# Reading a minibinder interface on a JAB1/MPN/MOV34 domain protein

The starting design was an 86-residue helical minibinder, with its second helix lying against a JAB1/MPN/MOV34 metalloenzyme domain-containing protein from Cyanobacteriota. All structures and binding effects described here were computed, not measured.

Target sequence, possibly one domain of the protein: MSVFIVQAEQLRQMQSVAEQSYPAECCGLLVGELQRQGEAETKVLLEVWEMRNAWETAFTNGSLPDLVLSTGQHLAKTERYWIDPKDLLTAQRTARDRGLTILGVYHSHPNHPAIPSECDRTLAWAEYSYIIVSVQQGVAEAVRCWSLDENHQFQEEEMRFA

Starting binder: SSEREARQAERLYRRIVRFARRGELGLLAHLAGLAVGRFYGVLKRAIREVLRESDDPEVKRRVRAVLESLAEDDEDFKEFVVEVAR

The predicted pose of the binder on its target:
């Protein structure tokens, strides 16, 4: 009952950021409009906002939550992202002032499939869609969209090209 | 629908209370950043509940510190921080 409408250029933008960030994870916000018809919800992507991946800073400062650290294996920083909560708050205000809605998050998986990790699930917000871009040896490949069900488990969400 | 929003609000409320009580302040700050839009009322109610009912002064101090940090750049949080500082 949920559909995410995207344009090819917006996907290319996310893929370009993902390739430029390789071997580190990139991240950013999906900004646009919510459209509802009964119980059906359609998200229409209008803008892609690149966000700073604060993982390395937060890890070095010891400011990452224990739960986030405990759900991740001791993976290299190239397999993790973190958006600073103050950056999220600022983005929410900016979107609201422009009459837009934050629809979700995108991030990349360098050398891994476009499938959410347990850390991704821990951080996930039920209303958001999560686009994951797989980048294999510096080349963007699969792009998949995910959202949480009522049990806080990721289910693949249909993307349609506008 | 309002039923979907009610379920999401309840899930958000329970997560905020759980993380605040457990001292998971980075996750609390993350959820607060996500909630400011449509679920700001839920966030405020959850925080009030934790601060009113917690017997642990360290939990209270840490939760307030998270709110104060977020409020540096947000007038809505500044007003809320004043409210809960009493």
């Amino acid at each position: 009952m949920s559909v995410f409408i995207v344009q090819a250029e917006q996907l290319r933008q996310m893929q370009s950021v993902a390739e430029q960030s390789y071997p580190a994870e990139c991240c950013g916000l999906l900004v646009g409009e919510l459209q509802r018809q009964g119980e059906a919800e359609t998200k229409v992507l209008l803008e892609v906002w690149e966000m700073r991946n604060a993982w390395e800073t937060a890890f070095t400062n010891g400011s990452l939550p224990d739960l986030v650290l405990s759900t991740g294996q001791h993976l290299a920083k190239t397999e993790r992202y973190w958006i600073d909560p103050k950056d999220l708050l600022t983005a929410q205000r900016t979107a609201r002032d422009r009459g837009l809605t934050i629809l979700g998050v995108y991030h990349s998986h360098p050398n891994h499939p476009a499938i959410p990790s347990e850390c991704d699930r821990t951080l996930a917000w039920a209303e958001y869609s999560y686009i994951i871009v797989s980048v294999q040896q510096g080349v963007a490949e699969a792009v998949r969209c995910w959202s949480l069900d009522e049990n806080h488990q990721f289910q693949e969400e249909e993307m349609r090209f506008a | 629908s309002s039923e979907r929003e009610a379920r999401q609000a309840e899930r958000l409320y329970r997560r905020i209370v759980r993380f605040a009580r457990r001292g998971e302040l980075g996750l609390l700050a993350h959820l607060a950043g996500l909630a400011v839009g449509r679920f700001y009322g839920v966030l405020k109610r959850a925080i009030r509940e934790v601060l009113r009912e917690s017997d642990d002064p360290e939990v209270k101090r840490r939760v307030r510190a998270v709110l104060e940090s977020l409020a540096e750049d947000d007038e809505d949080f500044k007003e809320f921080v004043v409210e809960v500082a009493r």

On binder helix 2, Leu34 rested against the target's Leu88, Trp125 and Tyr128. Helix 1 extended arginines toward target Glu150 and the backbone of Thr122 and Ala124. Binder Leu70 and Phe77 covered target Leu89, while nearby acidic residues paired with the target's Lys86, Arg93 and Arg96. Each trial mutated the parent, meaning the best design so far, and every mutation was in the binder.

## Trial 1: Glu24 to Met, Gly33 to Tyr, Asp74 to Tyr

Together, these mutations were strongly disfavored by the calculation, and the binder could not be placed reliably. Glu24 had only grazed the target. Gly33 had faced target Pro85, Leu88, Leu89 and Gln92, where a tyrosine ring may not fit, and Asp74 had formed a salt bridge with target Arg93. Crowding or loss of that charge pair could have been responsible.

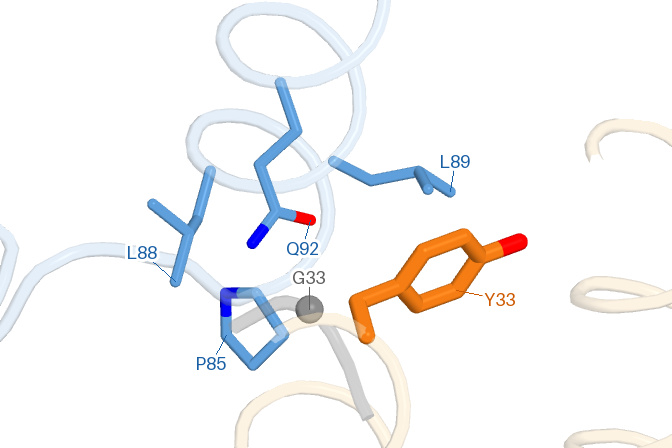
Gly33 to Tyr near target Pro85, Leu88, Leu89 and Gln92, with the old residue gray, the new orange and the target's residues blue. Each close-up shows one of several predicted models, with close polar atoms joined by dashes; only those that persist from model to model count as bonds in the text.

## Trial 2: Glu5 to Asp

Predicted affinity was essentially unchanged, so the parent stayed. The shorter acid on helix 1 still formed a salt bridge with target Arg36, suggesting that either length served.

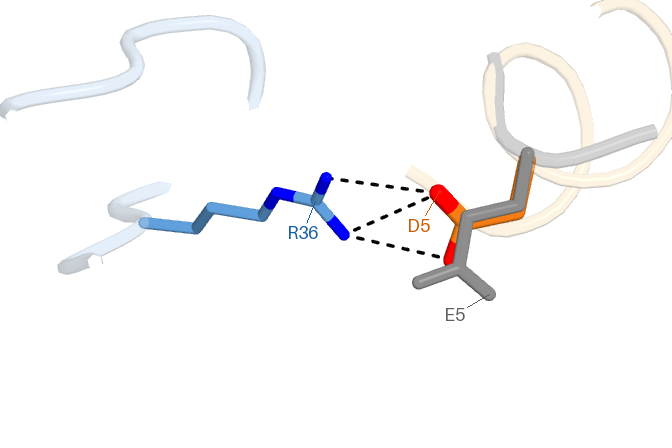
Glu5 to Asp beside target Arg36.

## Trial 3: Phe39 to Tyr

This mutation was predicted to improve binding and was carried forward. In the loop after helix 2, the ring still lay against target Trp125 and Glu127, but now also hydrogen-bonded to Glu127. The hydroxyl probably helped by adding a polar interaction at no cost in packing. Binder Val36 also gained contact with target Arg93.

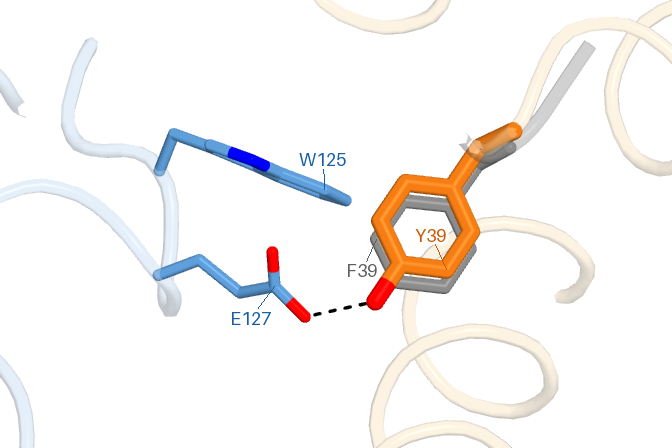
Phe39 to Tyr with target Trp125 and Glu127.

## Trial 4: Glu24 to Gln

Predicted affinity fell, and the mutation was dropped. Acid and amide alike only brushed target Asp66 and Leu67 from this loop position. Binder Val36 lost its contact with target Arg93, but nothing local explained the result.

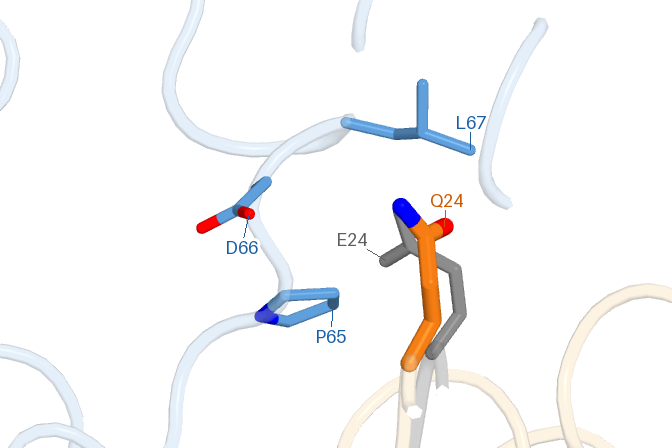
Glu24 to Gln near target Pro65, Asp66 and Leu67.

## Trial 5: Ser1 to Asp, Asp74 to Ser

The pair was predicted to impair binding severely, leaving no dependable model of the complex. Ser1 had hardly met the target, whereas Asp74 had touched target Leu89 and paired with Arg93. A neutral serine cannot make that salt bridge, which makes position 74 the likelier cause, though neither mutation was tested alone.

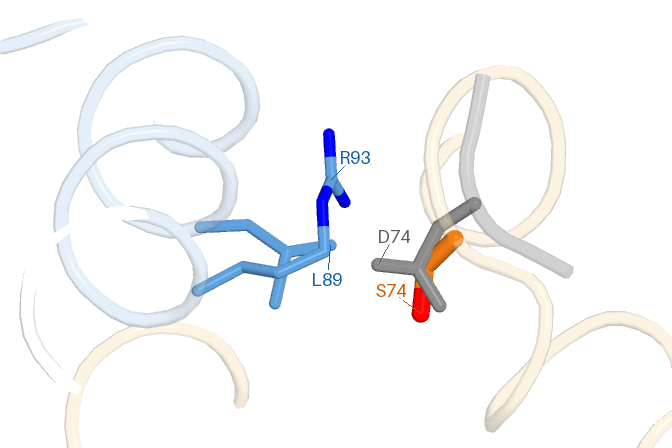
Asp74 to Ser beside target Leu89 and Arg93.

## Trial 6: Gly33 to Ala, Ser69 to Glu

The calculation favored this combination, which became the parent. Ala33 nestled against target Pro85, Leu88 and Leu89, and its backbone hydrogen-bonded to Gln92. On helix 4, Glu69 lay against the oppositely charged target Lys86. Some contacts elsewhere lapsed, including the hydrogen bond from binder His30 to target Leu123. A methyl group plausibly filled the gap left by glycine, but the credit could not be assigned to either mutation.

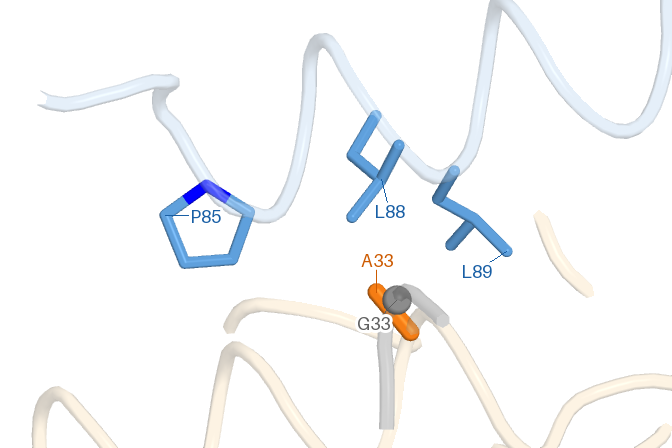
Gly33 to Ala with target Pro85, Leu88 and Leu89.

## Trial 7: Leu12 to Ala, Glu69 to Lys, Leu70 to Ala

Predicted affinity fell sharply, and the binder's placement became uncertain. Leu12 had covered target Trp125, and Leu70 had covered target Pro85 and Leu89. Alanines offer much less hydrophobic surface, while Lys69 would bring a like charge toward target Lys86. Any of these could have contributed.

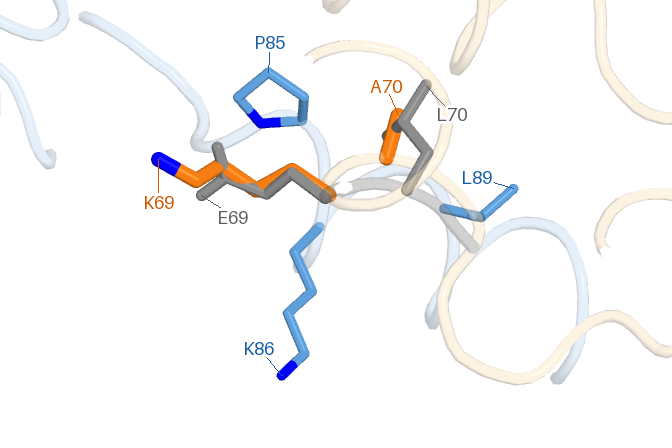
Leu70 to Ala and Glu69 to Lys near target Pro85, Lys86 and Leu89.

## Trial 8: Arg7 to Tyr, Arg15 to Lys

These helix 1 mutations were disfavored by the calculation. Tyr7 replaced a salt bridge to target Glu150 with a hydrogen bond to its backbone. Lys15 kept the positive charge but lost arginine's hydrogen bonds to the backbone of target Thr122 and Ala124, perhaps because lysine is shorter and has fewer donor groups. The losses apparently outweighed a bond gained between binder Arg11 and target His152.

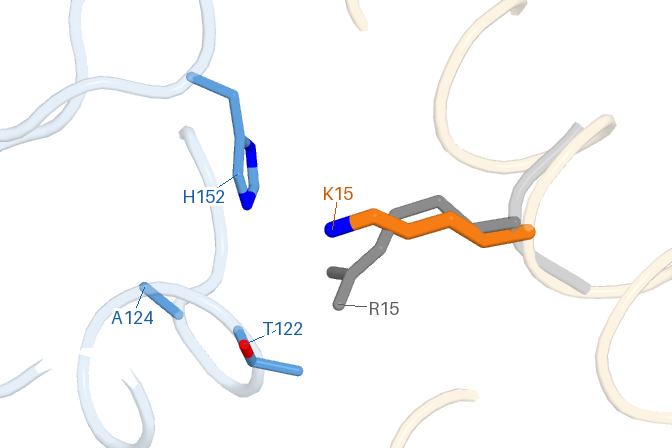
Arg15 to Lys with target Thr122, Ala124 and His152.

## Trial 9: Glu72 to Asp

The calculation showed no clear preference, and the parent was retained. Shortening this helix 4 acid broke its salt bridge with target Lys86, so that pairing seemed to contribute little here.

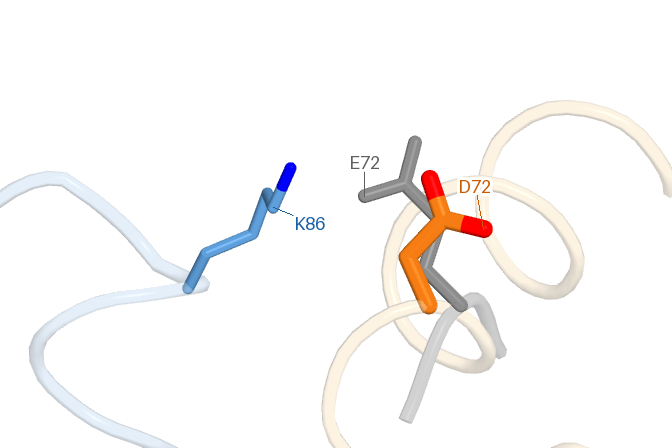
Glu72 to Asp beside target Lys86.

## Trial 10: Arg15 to Ser

Serine was predicted to impair binding and was not kept. Arginine had hydrogen-bonded to the backbone of target Thr122 and Ala124, while serine made no lasting contact, presumably being too short to reach.

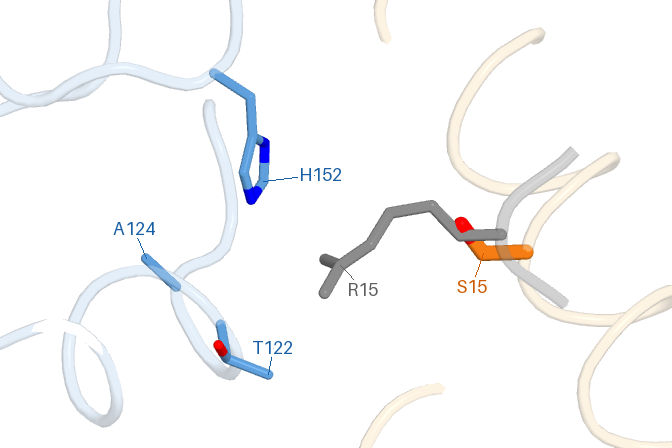
Arg15 to Ser near target Thr122, Ala124 and His152.

## Trial 11: Glu24 to Gln

This time predicted affinity rose, and Gln24 joined the parent. With Ala33 and Glu69 present, Glu24 had sat against target Asp66 and Leu67 and hydrogen-bonded to their backbone. Gln24 kept only the packing against Asp66. Among other shifts, binder Arg11 bonded to the backbone of target Glu150, and binder Leu70 replaced Glu69 against target Lys86.

Removing a negative charge may have paid off only once this loop lay close to the acidic Asp66. Whatever the cause, the contrast with trial 4 shows that a mutation's predicted effect can depend on its parent.

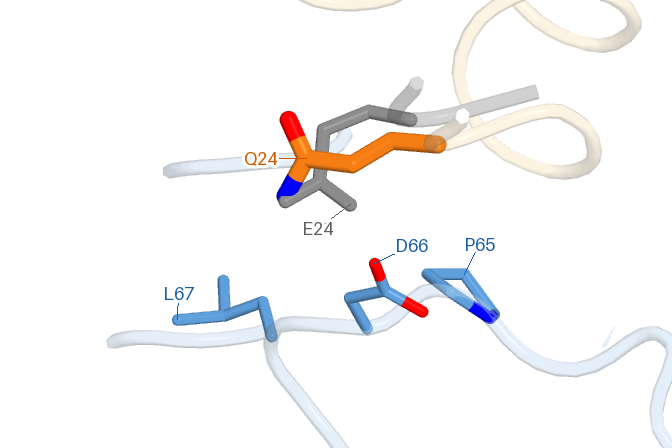
Glu24 to Gln with target Pro65, Asp66 and Leu67.

## Trial 12: His30 to Gln

Favored by the calculation, this helix 2 mutation was adopted. Gln30 stayed against target Trp82 but left Leu123, hydrogen-bonding instead to the backbone of target Ile83. The flexible amide may have matched the exposed backbone better than a rigid ring. Helix 1 contacts also shifted, with binder Arg15 regaining a bond to target Ala124.

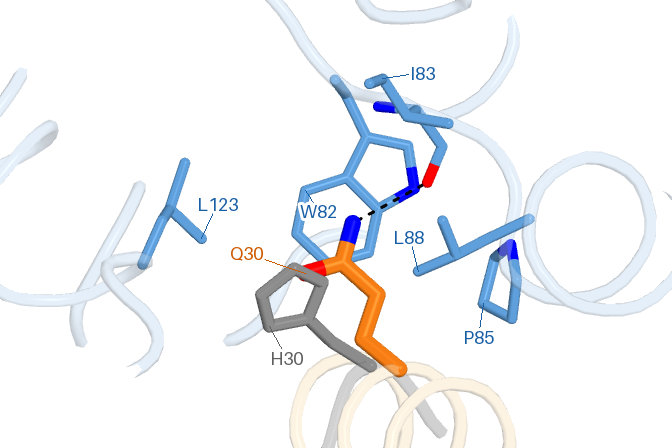
His30 to Gln among target Trp82, Ile83, Pro85, Leu88 and Leu123.

## Trial 13: Arg11 to Tyr, Leu31 to Val, Leu34 to Trp

A large fall in predicted affinity ruled out this set. Position 11 exchanged contact with target Glu150 for packing and a hydrogen bond at His152, and Val31 preserved contact with target Trp125. Trp34 retained leucine's hydrophobic partners and reached target Ile102 and Val105, but lost the backbone hydrogen bond to Gln92. The contacts did not clearly explain so large a fall, although the bulky indole may have strained the seating of helix 2.

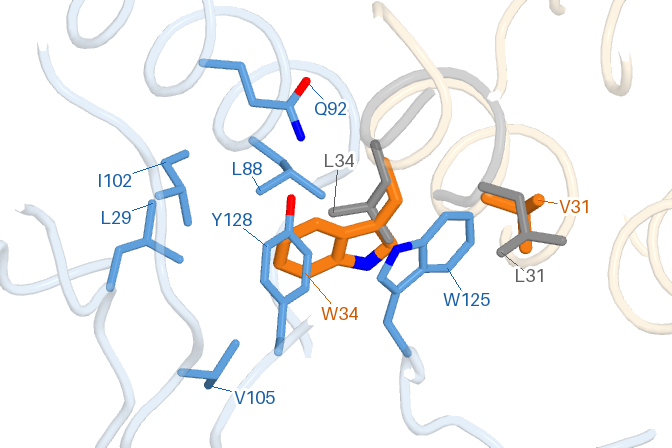
Leu34 to Trp and Leu31 to Val amid target residues including Leu88, Gln92, Ile102, Val105, Trp125 and Tyr128.

## Trial 14: Leu34 to Ala, Glu72 to Phe, Phe77 to Tyr

The calculation heavily disfavored this variant. Ala34 kept its backbone bond to target Gln92 but no longer reached Leu88, Trp125 or Tyr128. Phe72 traded a salt bridge with target Lys86 for contact with Leu89, from which binder Tyr77 and Asp74 withdrew. Emptying the central hydrophobic site was a likely cost, though it was not isolated.

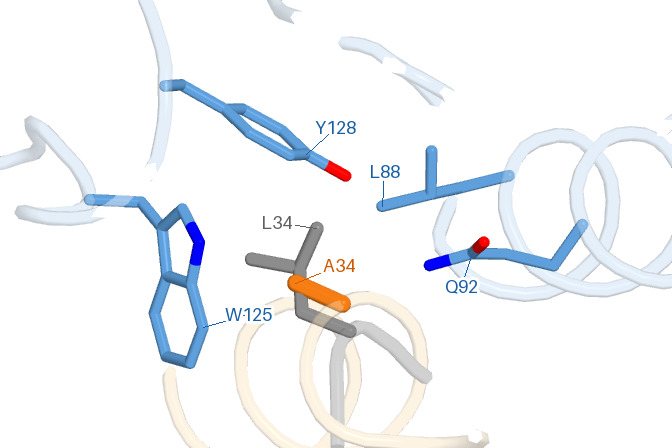
Leu34 to Ala with target Leu88, Gln92, Trp125 and Tyr128.

## Trial 15: Tyr40 to Arg

This mutation was predicted to impair binding greatly, and the parent stood. Neither side chain engaged the target consistently from helix 3, yet binder Gln8, Leu34 and Val36 lost interactions with target Glu127, Gln92 and Leu89, respectively. That pattern suggested an indirect effect through the binder's own fold.

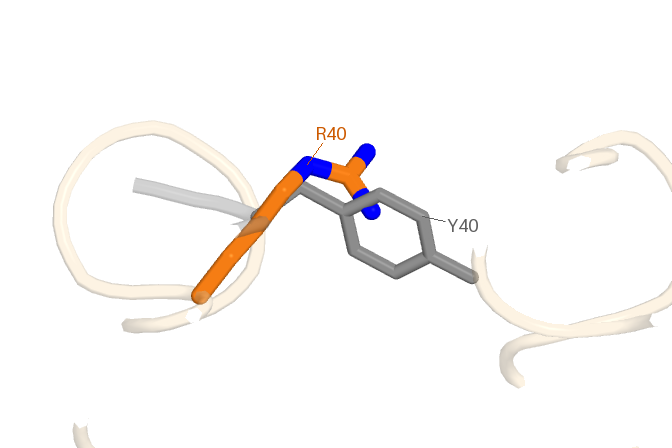
Tyr40 to Arg, with no target residue close enough to draw.

## Trial 16: Tyr40 to Arg, Lys44 to Leu, Val63 to Thr

Predicted affinity rose, and all three mutations were carried forward. None of these positions on helices 3 and 4 had a persistent target contact, before or after. Elsewhere, binder Arg4, Gln30 and Arg38 gained packing against target Glu150, Leu88 and Glu127, respectively, while binder Arg15 lost its bond to target Ala124. Leu44, Thr63 or both may have helped the fold accommodate Arg40, but the interface did not reveal how.

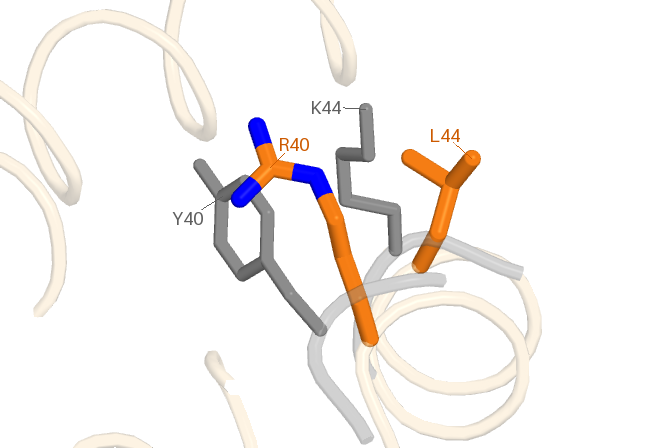
Tyr40 to Arg and Lys44 to Leu, with no target residue within drawing range.

## Trial 17: Leu70 to Tyr

Tyrosine was strongly disfavored by the calculation, which found no trustworthy binding arrangement. Leucine had fitted against target Pro85 and Leu89, and a larger ring with a polar tip probably suited that nonpolar patch poorly.

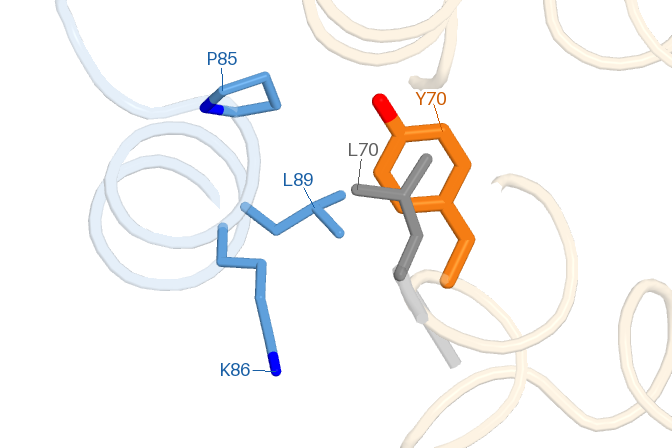
Leu70 to Tyr, overlaid on the parent's pose, near target Pro85, Lys86 and Leu89.

## Trial 18: Arg15 to Leu

Predicted affinity held about level, so Arg15 remained. Leucine lost the hydrogen bond to the backbone of target Thr122 and found no stable partner, while binder Arg11 gained a bond to target His152. The difference from serine in trial 10 might reflect leucine's greater preference for helices, or arginine's reduced role in this parent.

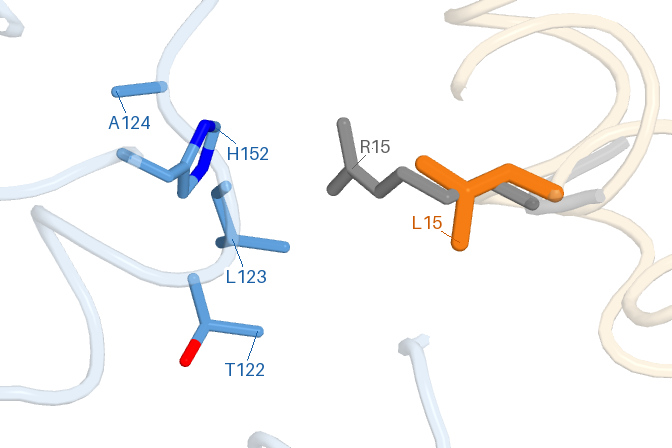
Arg15 to Leu near target Thr122, Leu123, Ala124 and His152.

## The final design and what the target wants

The best design came from trial 16. It carried Glu24 to Gln, His30 to Gln, Gly33 to Ala, Phe39 to Tyr, Tyr40 to Arg, Lys44 to Leu, Val63 to Thr and Ser69 to Glu. The calculation favored it far above the start and modelled its interface with confidence.

Final binder: SSEREARQAERLYRRIVRFARRGQLGLLAQLAALAVGRYRGVLLRAIREVLRESDDPEVKRRTRAVLEELAEDDEDFKEFVVEVAR

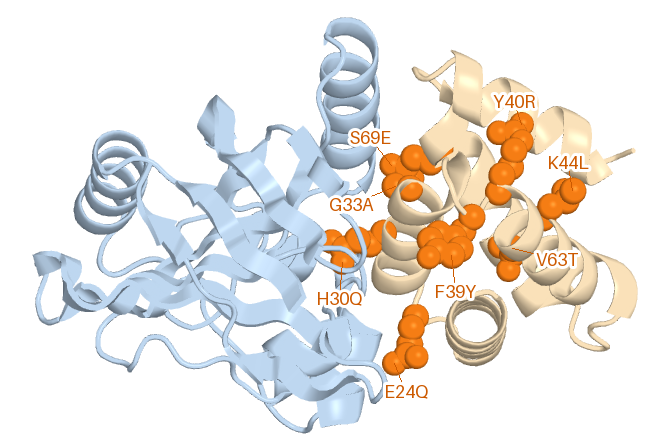
The final complex, with the target pale blue, the binder pale orange and side chains that differ from the start as orange spheres.

The predictions favor a closely fitted hydrophobic center. Binder Leu34 meets target Leu88, Trp125 and Tyr128, with binder Leu12 and Leu31 also covering Trp125. Against target Pro85 and Leu89, they favor a small alanine at binder position 33 and a leucine at 70, with Phe77 alongside on Leu89.

Around that center, the predictions favor polar groups with specific partners: binder Gln30 for the backbone of target Ile83, Tyr39 for target Glu127, and probably Asp74 for target Arg93 and Arg7 for target Glu150. Either acid appears acceptable at binder positions 5 and 72, while position 15 tolerated leucine in one parent but not serine in another.

The calculations argue against tyrosine at binder position 70. On the less direct evidence of combined mutations, they also discourage a bulky ring at 33, resizing Leu34, trimming Leu12 or Leu70, and removing the acid at 74. Gln24 and Arg40 were each favored in one setting and disfavored in another, so neither should be expected to help without its accompanying mutations.